# Reshaping a nanobody against a DUF2384 domain-containing protein

The starting design is a 124-residue nanobody that rests its CDR2 and CDR3 loops against the helices of a DUF2384 domain-containing protein. All structures and binding outcomes here are computed predictions, not measurements.

Target: MTGLQDEAHAALVDLAGRIMLTHDIDSDHAMRLLSIDRAEAEDMIHLGRLWSPVGVVRAERLRLFINILIRLEWRLNHDSRAIRHAMNLPLDALGGAAPADRFGGSLEDLRELRSAIDTVAAPTIKWWRVGH

Starting nanobody: QVQLVESVGGLVQPGDSLRLSCAASGPNFDRYSMAWFRQVPGKEREFVSHIYRGVITFYADSVEGRFTISRDSAKRTVYLQMNTLAPEDTAAYYCAAVDSRRTLIGLASGYDSWGQGTLVTVSS

Folding the sequences together gives this model.
Amino acid sequence: MTGLQDEAHAALVDLAGRIMLTHDIDSDHAMRLLSIDRAEAEDMIHLGRLWSPVGVVRAERLRLFINILIRLEWRLNHDSRAIRHAMNLPLDALGGAAPADRFGGSLEDLRELRSAIDTVAAPTIKWWRVGH
Amino acid sequence: QVQLVESVGGLVQPGDSLRLSCAASGPNFDRYSMAWFRQVPGKEREFVSHIYRGVITFYADSVEGRFTISRDSAKRTVYLQMNTLAPEDTAAYYCAAVDSRRTLIGLASGYDSWGQGTLVTVSS
Repeated sequence: MTGLQDEAHAALVDLAGRIMLTHDIDSDHAMRLLSIDRAEAEDMIHLGRLWSPVGVVRAERLRLFINILIRLEWRLNHDSRAIRHAMNLPLDALGGAAPADRFGGSLEDLRELRSAIDTVAAPTIKWWRVGH
Repeated sequence: QVQLVESVGGLVQPGDSLRLSCAASGPNFDRYSMAWFRQVPGKEREFVSHIYRGVITFYADSVEGRFTISRDSAKRTVYLQMNTLAPEDTAAYYCAAVDSRRTLIGLASGYDSWGQGTLVTVSS
């Protein structure tokens, strides 16, 4: 229970940081997502760890954040500039808010953002079967 | 560099289950992330599933809920449990690996090592 959970939480921090590093995503997004200062956000991005415990709530926020970013990657063909642009682009599905405006919101705000990513323009990347 | 060997695939009926395995050899197995892709002749390779450092799993929409990826670190093996198979799942299945420092999950060019592939046929 605790050992596997701790390993999973550490892997979430590491993966989120590595995606942000890969695409040069501004640490402000992690600061809002996790309510941490810039120094800790920079350590997450560059070292793959948090100073404080992750916990259940941060773990769920990290899962949603990772899912959102990977959906952006798939829709934008892993183009870092396009991904950074889309994070700041107002979306009708968000009532004119940009994705980045929602990272400090509730878990429900993050789930709505995850769904709204489907409206982001993308090259066609066909999964073999869609709509299961 | 990790070397990957998939289990033998199979011919099954619609609705059947099949479990694929991928044995990995080489240093630093625990650092790697593993994935399954599949390819129908004449089409691009399609992402199926990814397991990040043995603990965080990802699935293509077309297989979510039916397929499960898992890892056994002691056996240095990753598995793909495929349930409720349909003719649309017929493909060559490939195991792939990448050092976990890379994060291009779901994009074939993001993986450093590949198995030779194994054929799964779901007859009608």

Numbering runs sequentially along each chain, without an antibody scheme. CDR2 covers the target helix around Asp14 and Leu15, CDR3 reaches target Arg18, Thr22 and His78, and the framework meets target Trp74, Trp127 and Trp128. Each variant carries nanobody substitutions and is compared with its parent, the best design so far.

## Arginine at 52

Arginine goes in place of Tyr52, which hydrogen-bonds to target Asp14 and touches Leu15. The result is a far poorer predicted binder, with no reliable pose. Despite the nearby aspartate, this site may not accommodate a positive charge.

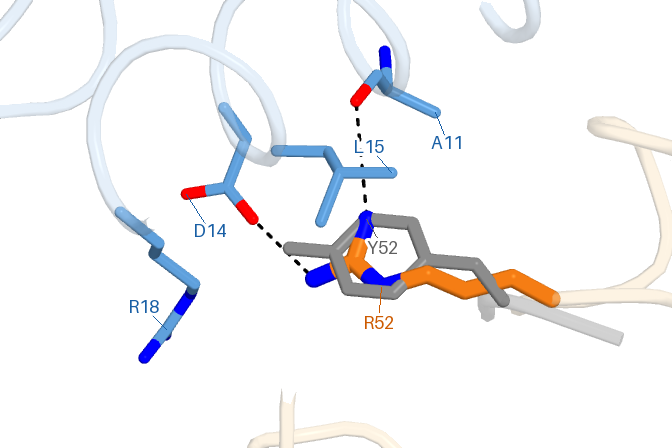
Arginine (orange) in place of Tyr52 (gray), with target Ala11, Asp14, Leu15 and Arg18 in blue. Only one of the repeated predictions is pictured each time, with dashes for its possible hydrogen bonds; the description keeps to bonds found in a majority of the models.

## Substituting Phe52, Arg58, Thr101 and Asp106

This variant puts phenylalanine in place of Tyr52, arginine in place of Phe58, threonine in place of Arg101 and aspartate in place of Gly106. Phe58 lies against target Leu15, Ile66 and Ile70, Arg101 meets target Arg18, and Gly106 grazes target Trp74 and Trp127.

These substitutions are expected to reduce affinity greatly. No dependable pose emerges. Charge in Phe58's hydrophobic patch is one possible cause.

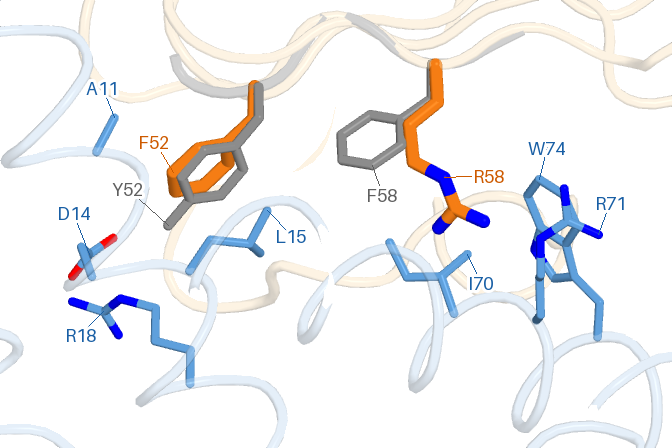
Arginine in place of Phe58 and phenylalanine in place of Tyr52, overlaid on the parent's pose near target Leu15, Ile70 and Trp74.

## Substituting Tyr55 and Val105

Tyrosine goes in place of Val55, which touches target Ala8, and valine in place of Ile105, which contacts target Ile70 and Trp74. Predicted affinity falls sharply. Tyr55 gains a hydrogen bond to target Glu7 and Val105 keeps the old contacts, though the pose shifts. The contacts do not explain the loss.

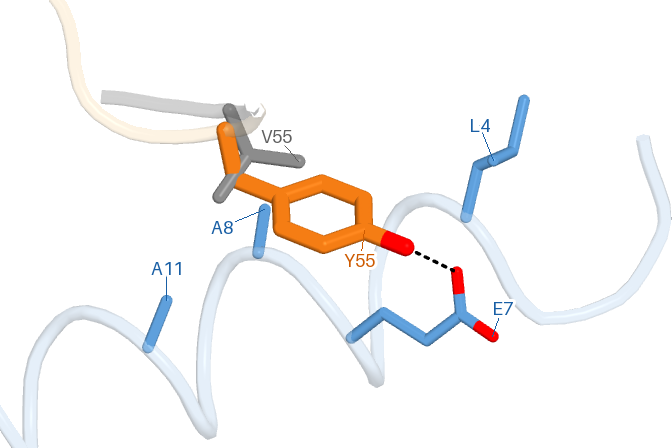
Tyrosine in place of Val55, beside target Glu7, Ala8 and Ala11.

## Substituting Phe52 and Leu102

Phenylalanine goes in place of Tyr52, the partner of target Asp14, and leucine in place of Arg102, which has no lasting contact. This is a better predicted binder and becomes the parent.

Phe52 gives up the hydrogen bond but nestles against target Ala11, Asp14, Leu15 and Arg18, while Leu102 reaches target Leu21 and Thr22. Added nonpolar packing at either position could explain the gain.

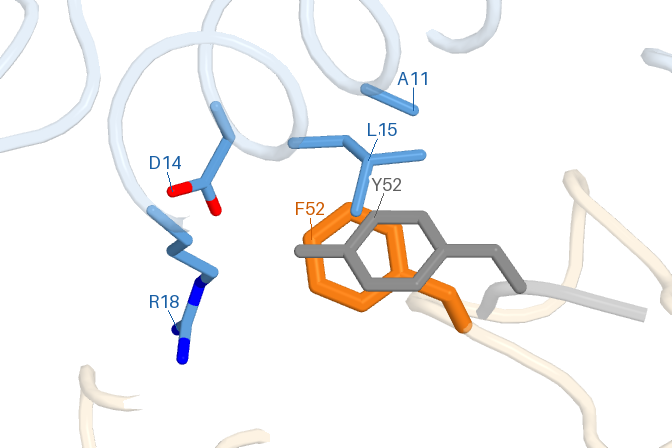
Phenylalanine in place of Tyr52, among target Ala11, Asp14, Leu15 and Arg18.

## Substituting Arg102, Arg103, Phe104 and Arg107

Arginines go in place of Leu102, Thr103 and Leu107, with phenylalanine in place of Leu104. The old residues cover target Arg18, Ile19, Leu21, Thr22 and His78. The set is expected to reduce affinity substantially.

Arg103 forms a salt bridge with target Glu73, but the nanobody shifts, position 102 disengages and Phe52 loses some packing. The new charges probably cannot repay the lost fit.

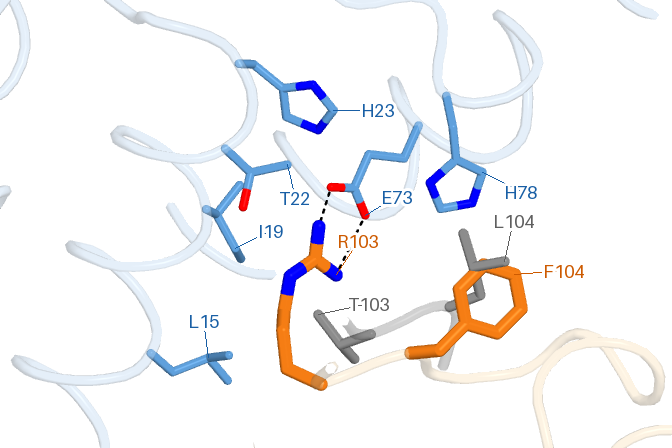
Arginine in place of Thr103 and phenylalanine in place of Leu104, near target Glu73 and His78, with the parent overlaid on the new pose.

## Substituting Met57 and Tyr101

Methionine goes in place of Thr57, which lacks a stable contact, and tyrosine in place of Arg101. In this parent, Arg101 forms a salt bridge with target Asp14 and hydrogen-bonds to the target backbone at Met44, Ile45 and His46.

A much poorer predicted binder results. The pose moves, and Tyr101 touches only target Arg18. Tyrosine likely cannot replace arginine's charged, branching hydrogen-bond donor.

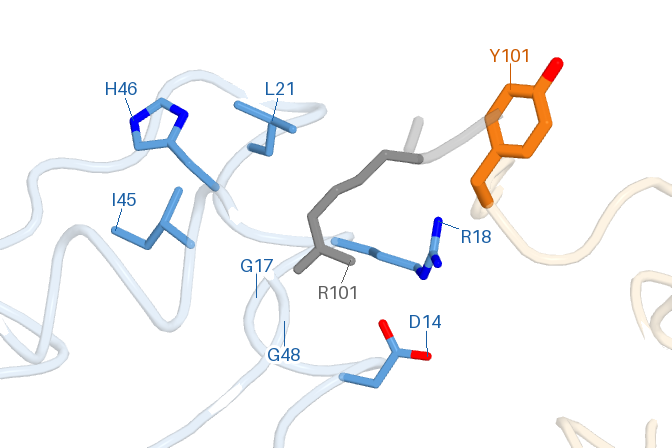
Tyrosine in place of Arg101, near target Asp14, Arg18, Ile45 and His46.

## Isoleucine at 103

Isoleucine goes in place of Thr103, which touches target Arg18 and Ile19 and makes a backbone hydrogen bond to Thr22. This substitution is expected to enhance affinity and is carried forward.

Ile103 keeps those contacts and adds target Leu15. Branched like threonine but larger and nonpolar, it plausibly fills this greasy surface better.

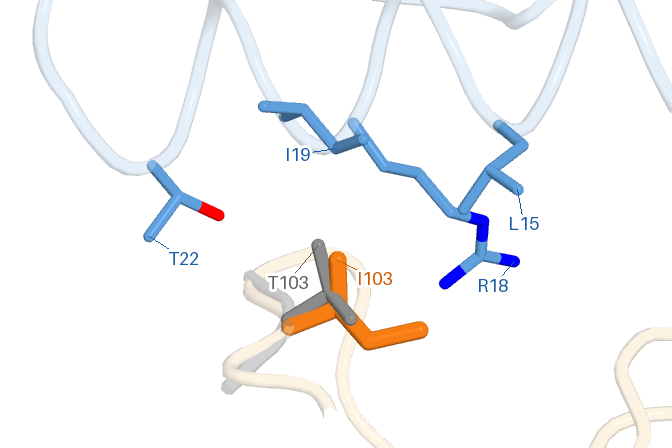
Isoleucine in place of Thr103, with target Leu15, Arg18, Ile19 and Thr22.

## Glutamate at 104

Glutamate goes in place of Leu104, which rests on target Thr22 and His78. Predicted affinity is essentially unchanged, so the parent stays. Glu104 touches the same residues, suggesting that this site tolerates charge.

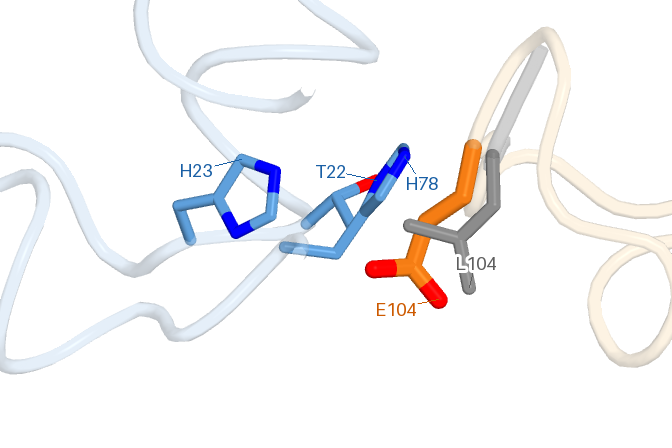
Glutamate in place of Leu104, beside target Thr22, His23 and His78.

## Substituting Ile53, Met101, Tyr103 and Leu105

Here isoleucine stands in place of Arg53, methionine in place of Arg101, tyrosine in place of Ile103 and leucine in place of Ile105. Both arginines pair with target Asp14, Ile103 covers target Leu15 and Ile19, and Ile105 has a backbone hydrogen bond to target His78.

The variant is a far poorer predicted binder. It sits in a different pose, with Tyr103 against target Ile70, His78 and Trp127. Removing both salt bridges may have unmoored the loops.

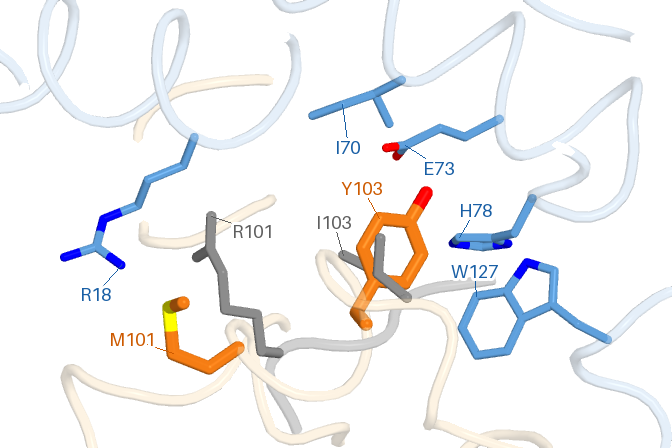
Methionine in place of Arg101 and tyrosine in place of Ile103, near target Arg18, Ile70 and His78, with the parent overlaid on the new pose.

## Substituting Leu56, Ile98, Ser99 and Glu104

Leucine goes in place of Ile56, isoleucine in place of Val98, serine in place of Asp99 and glutamate in place of Leu104. Ile56 touches target Ala11, Leu12 and Leu15, Leu104 touches target Thr22 and His78, and the others make no lasting contact.

Together they are expected to enhance affinity, giving a new parent. Leu56 keeps the same neighbors, while Glu104 adds target His23 and a hydrogen bond to His78, despite the target's nearby Glu73. Glutamate alone made little difference, so the gain probably depends on its companions.

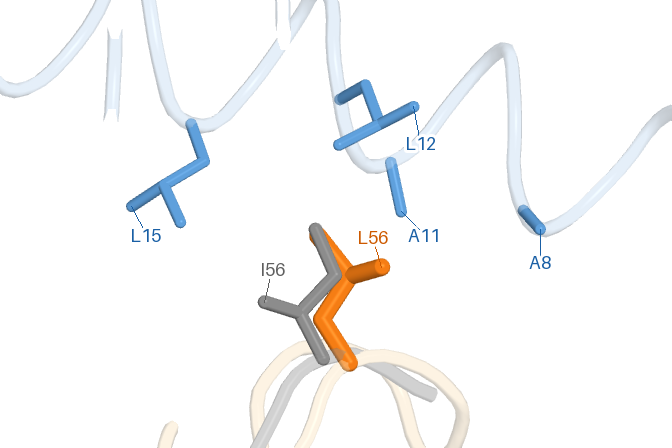
Leucine in place of Ile56, with target Ala11, Leu12 and Leu15.

## Substituting Phe53 and Asn100

Phenylalanine goes in place of Arg53, now salt-bridged to target Glu7 and Asp14, and asparagine in place of Ser100, which has a backbone hydrogen bond to target Arg18. Expected affinity drops steeply. In the shifted pose, Phe53 touches only target Ala11 and Asn100 disengages, suggesting that the lost polar links matter.

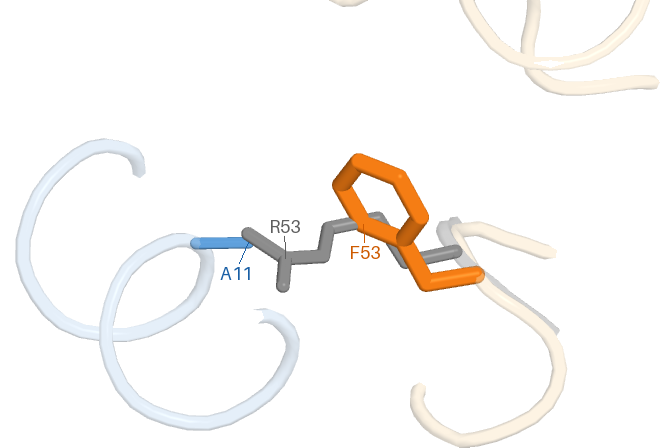
Phenylalanine in place of Arg53, near target Ala11, with the parent overlaid on the new pose.

## Substituting Met52, His53, Gln104 and Glu105

This variant has methionine in place of Phe52, histidine in place of Arg53, glutamine in place of Glu104 and glutamate in place of Ile105. Phe52 and Ile105 touch target Leu15, Arg53 pairs with target Glu7 and Asp14, and Glu104 bonds to target His78.

It is a much poorer predicted binder and cannot be placed reliably. Losing arginine's charge or bringing an acid toward target Leu15 could contribute.

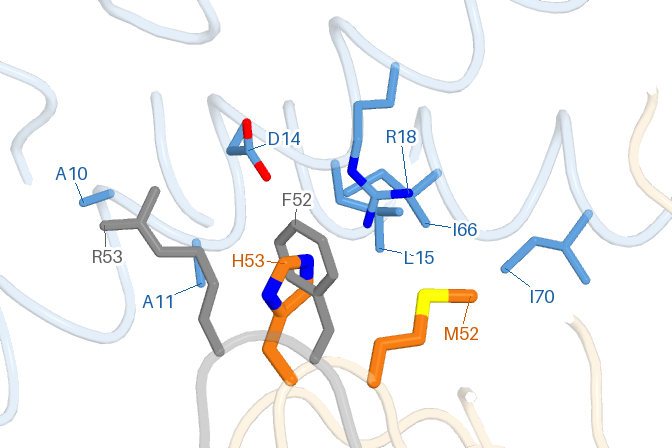
Histidine in place of Arg53 and methionine in place of Phe52, near target Ala11, Asp14 and Leu15.

## Substituting Asn56 and Ser102

Asparagine goes in place of Leu56, which covers target Ala11, Leu12 and Leu15, and serine in place of Leu102, which meets target Leu21. The pair is expected to reduce affinity sharply. Neither new residue holds a contact and the nanobody shifts, consistent with these patches preferring hydrophobic partners.

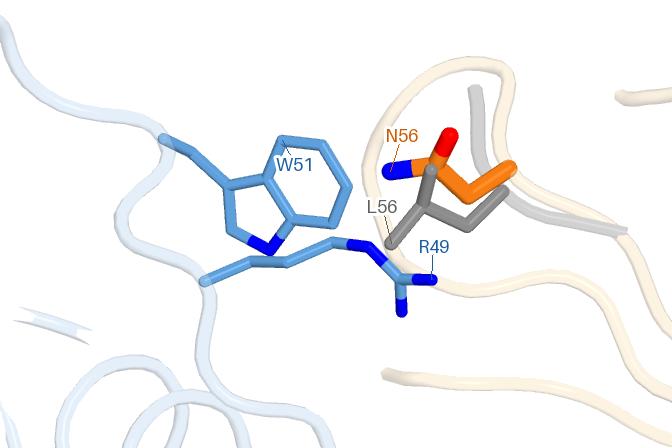
Asparagine in place of Leu56, with target Arg49 and Trp51 and the parent overlaid on the new pose.

## Substituting Pro33, Phe56, Arg107 and Glu108

Proline goes in place of Ser33, phenylalanine in place of Leu56, arginine in place of Leu107 and glutamate in place of Ala108. Only the leucines have stable contacts: Leu56 with target Ala11, Leu12 and Leu15, and Leu107 with target His78.

Predicted binding is far poorer. The pose shifts, Phe56 misses target Ala11, and nanobody Phe58 and Ile103 leave target Leu15. The ring may be too bulky, though its effect is not isolated.

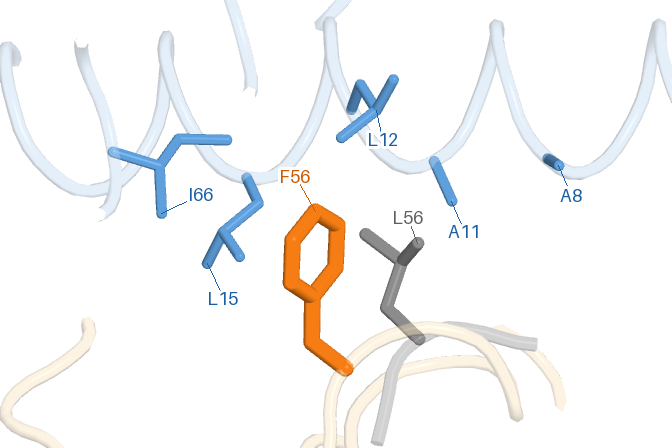
Phenylalanine in place of Leu56, near target Ala11, Leu12 and Leu15.

## Substituting Ile55, Asn101, Val103 and Tyr107

Isoleucine goes in place of Val55, asparagine in place of Arg101, valine in place of Ile103 and tyrosine in place of Leu107. Their old target partners include Glu7, Asp14, Leu15 and His78, respectively.

The combination is expected to reduce affinity greatly. The pose moves, Asn101 only brushes the target, and Val103 loses target Leu15 and Ile19. Both side chains may be too short.

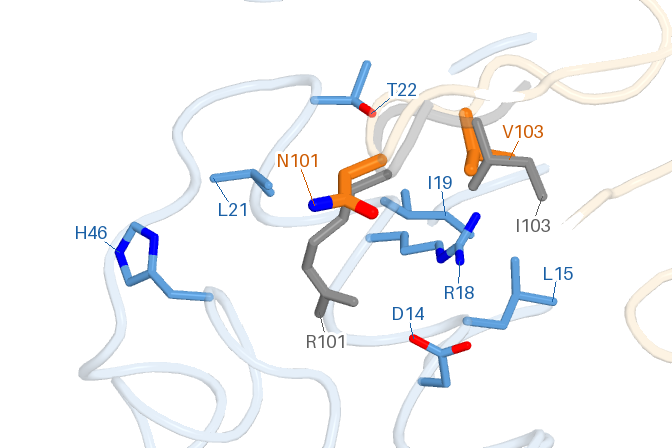
Asparagine in place of Arg101 and valine in place of Ile103, near target Asp14, Leu15, Ile19 and His46.

## What this target wants

The best design carries Phe52, Leu56, Ile98, Ser99, Leu102, Ile103 and Glu104. It is a far better predicted binder than the start, with a confidently modelled interface.

Final nanobody: QVQLVESVGGLVQPGDSLRLSCAASGPNFDRYSMAWFRQVPGKEREFVSHIFRGVLTFYADSVEGRFTISRDSAKRTVYLQMNTLAPEDTAAYYCAAISSRLIEIGLASGYDSWGQGTLVTVSS

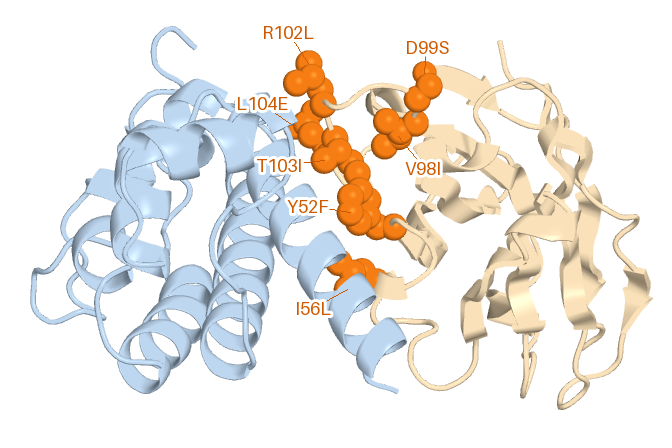
The final complex, with the target pale blue, the nanobody pale orange and substituted side chains as orange spheres.

The predictions favor hydrophobic cover around target Leu15, supplied by nanobody Phe52, Leu56, Phe58, Ile103 and Ile105, with Leu102 extending it to target Leu21. They also favor long, positive side chains at nanobody positions 53 and 101: both arginines pair with target Asp14, and Arg101 also grips the target backbone. Nanobody position 104 accepts leucine or glutamate beside target His78.

The predictions argue against replacing those arginines, placing charged or small polar residues on the hydrophobic patch, and adding bulky rings at nanobody positions 55, 56 or 103. Most of these cautions come from combined substitutions, so each position's share remains uncertain.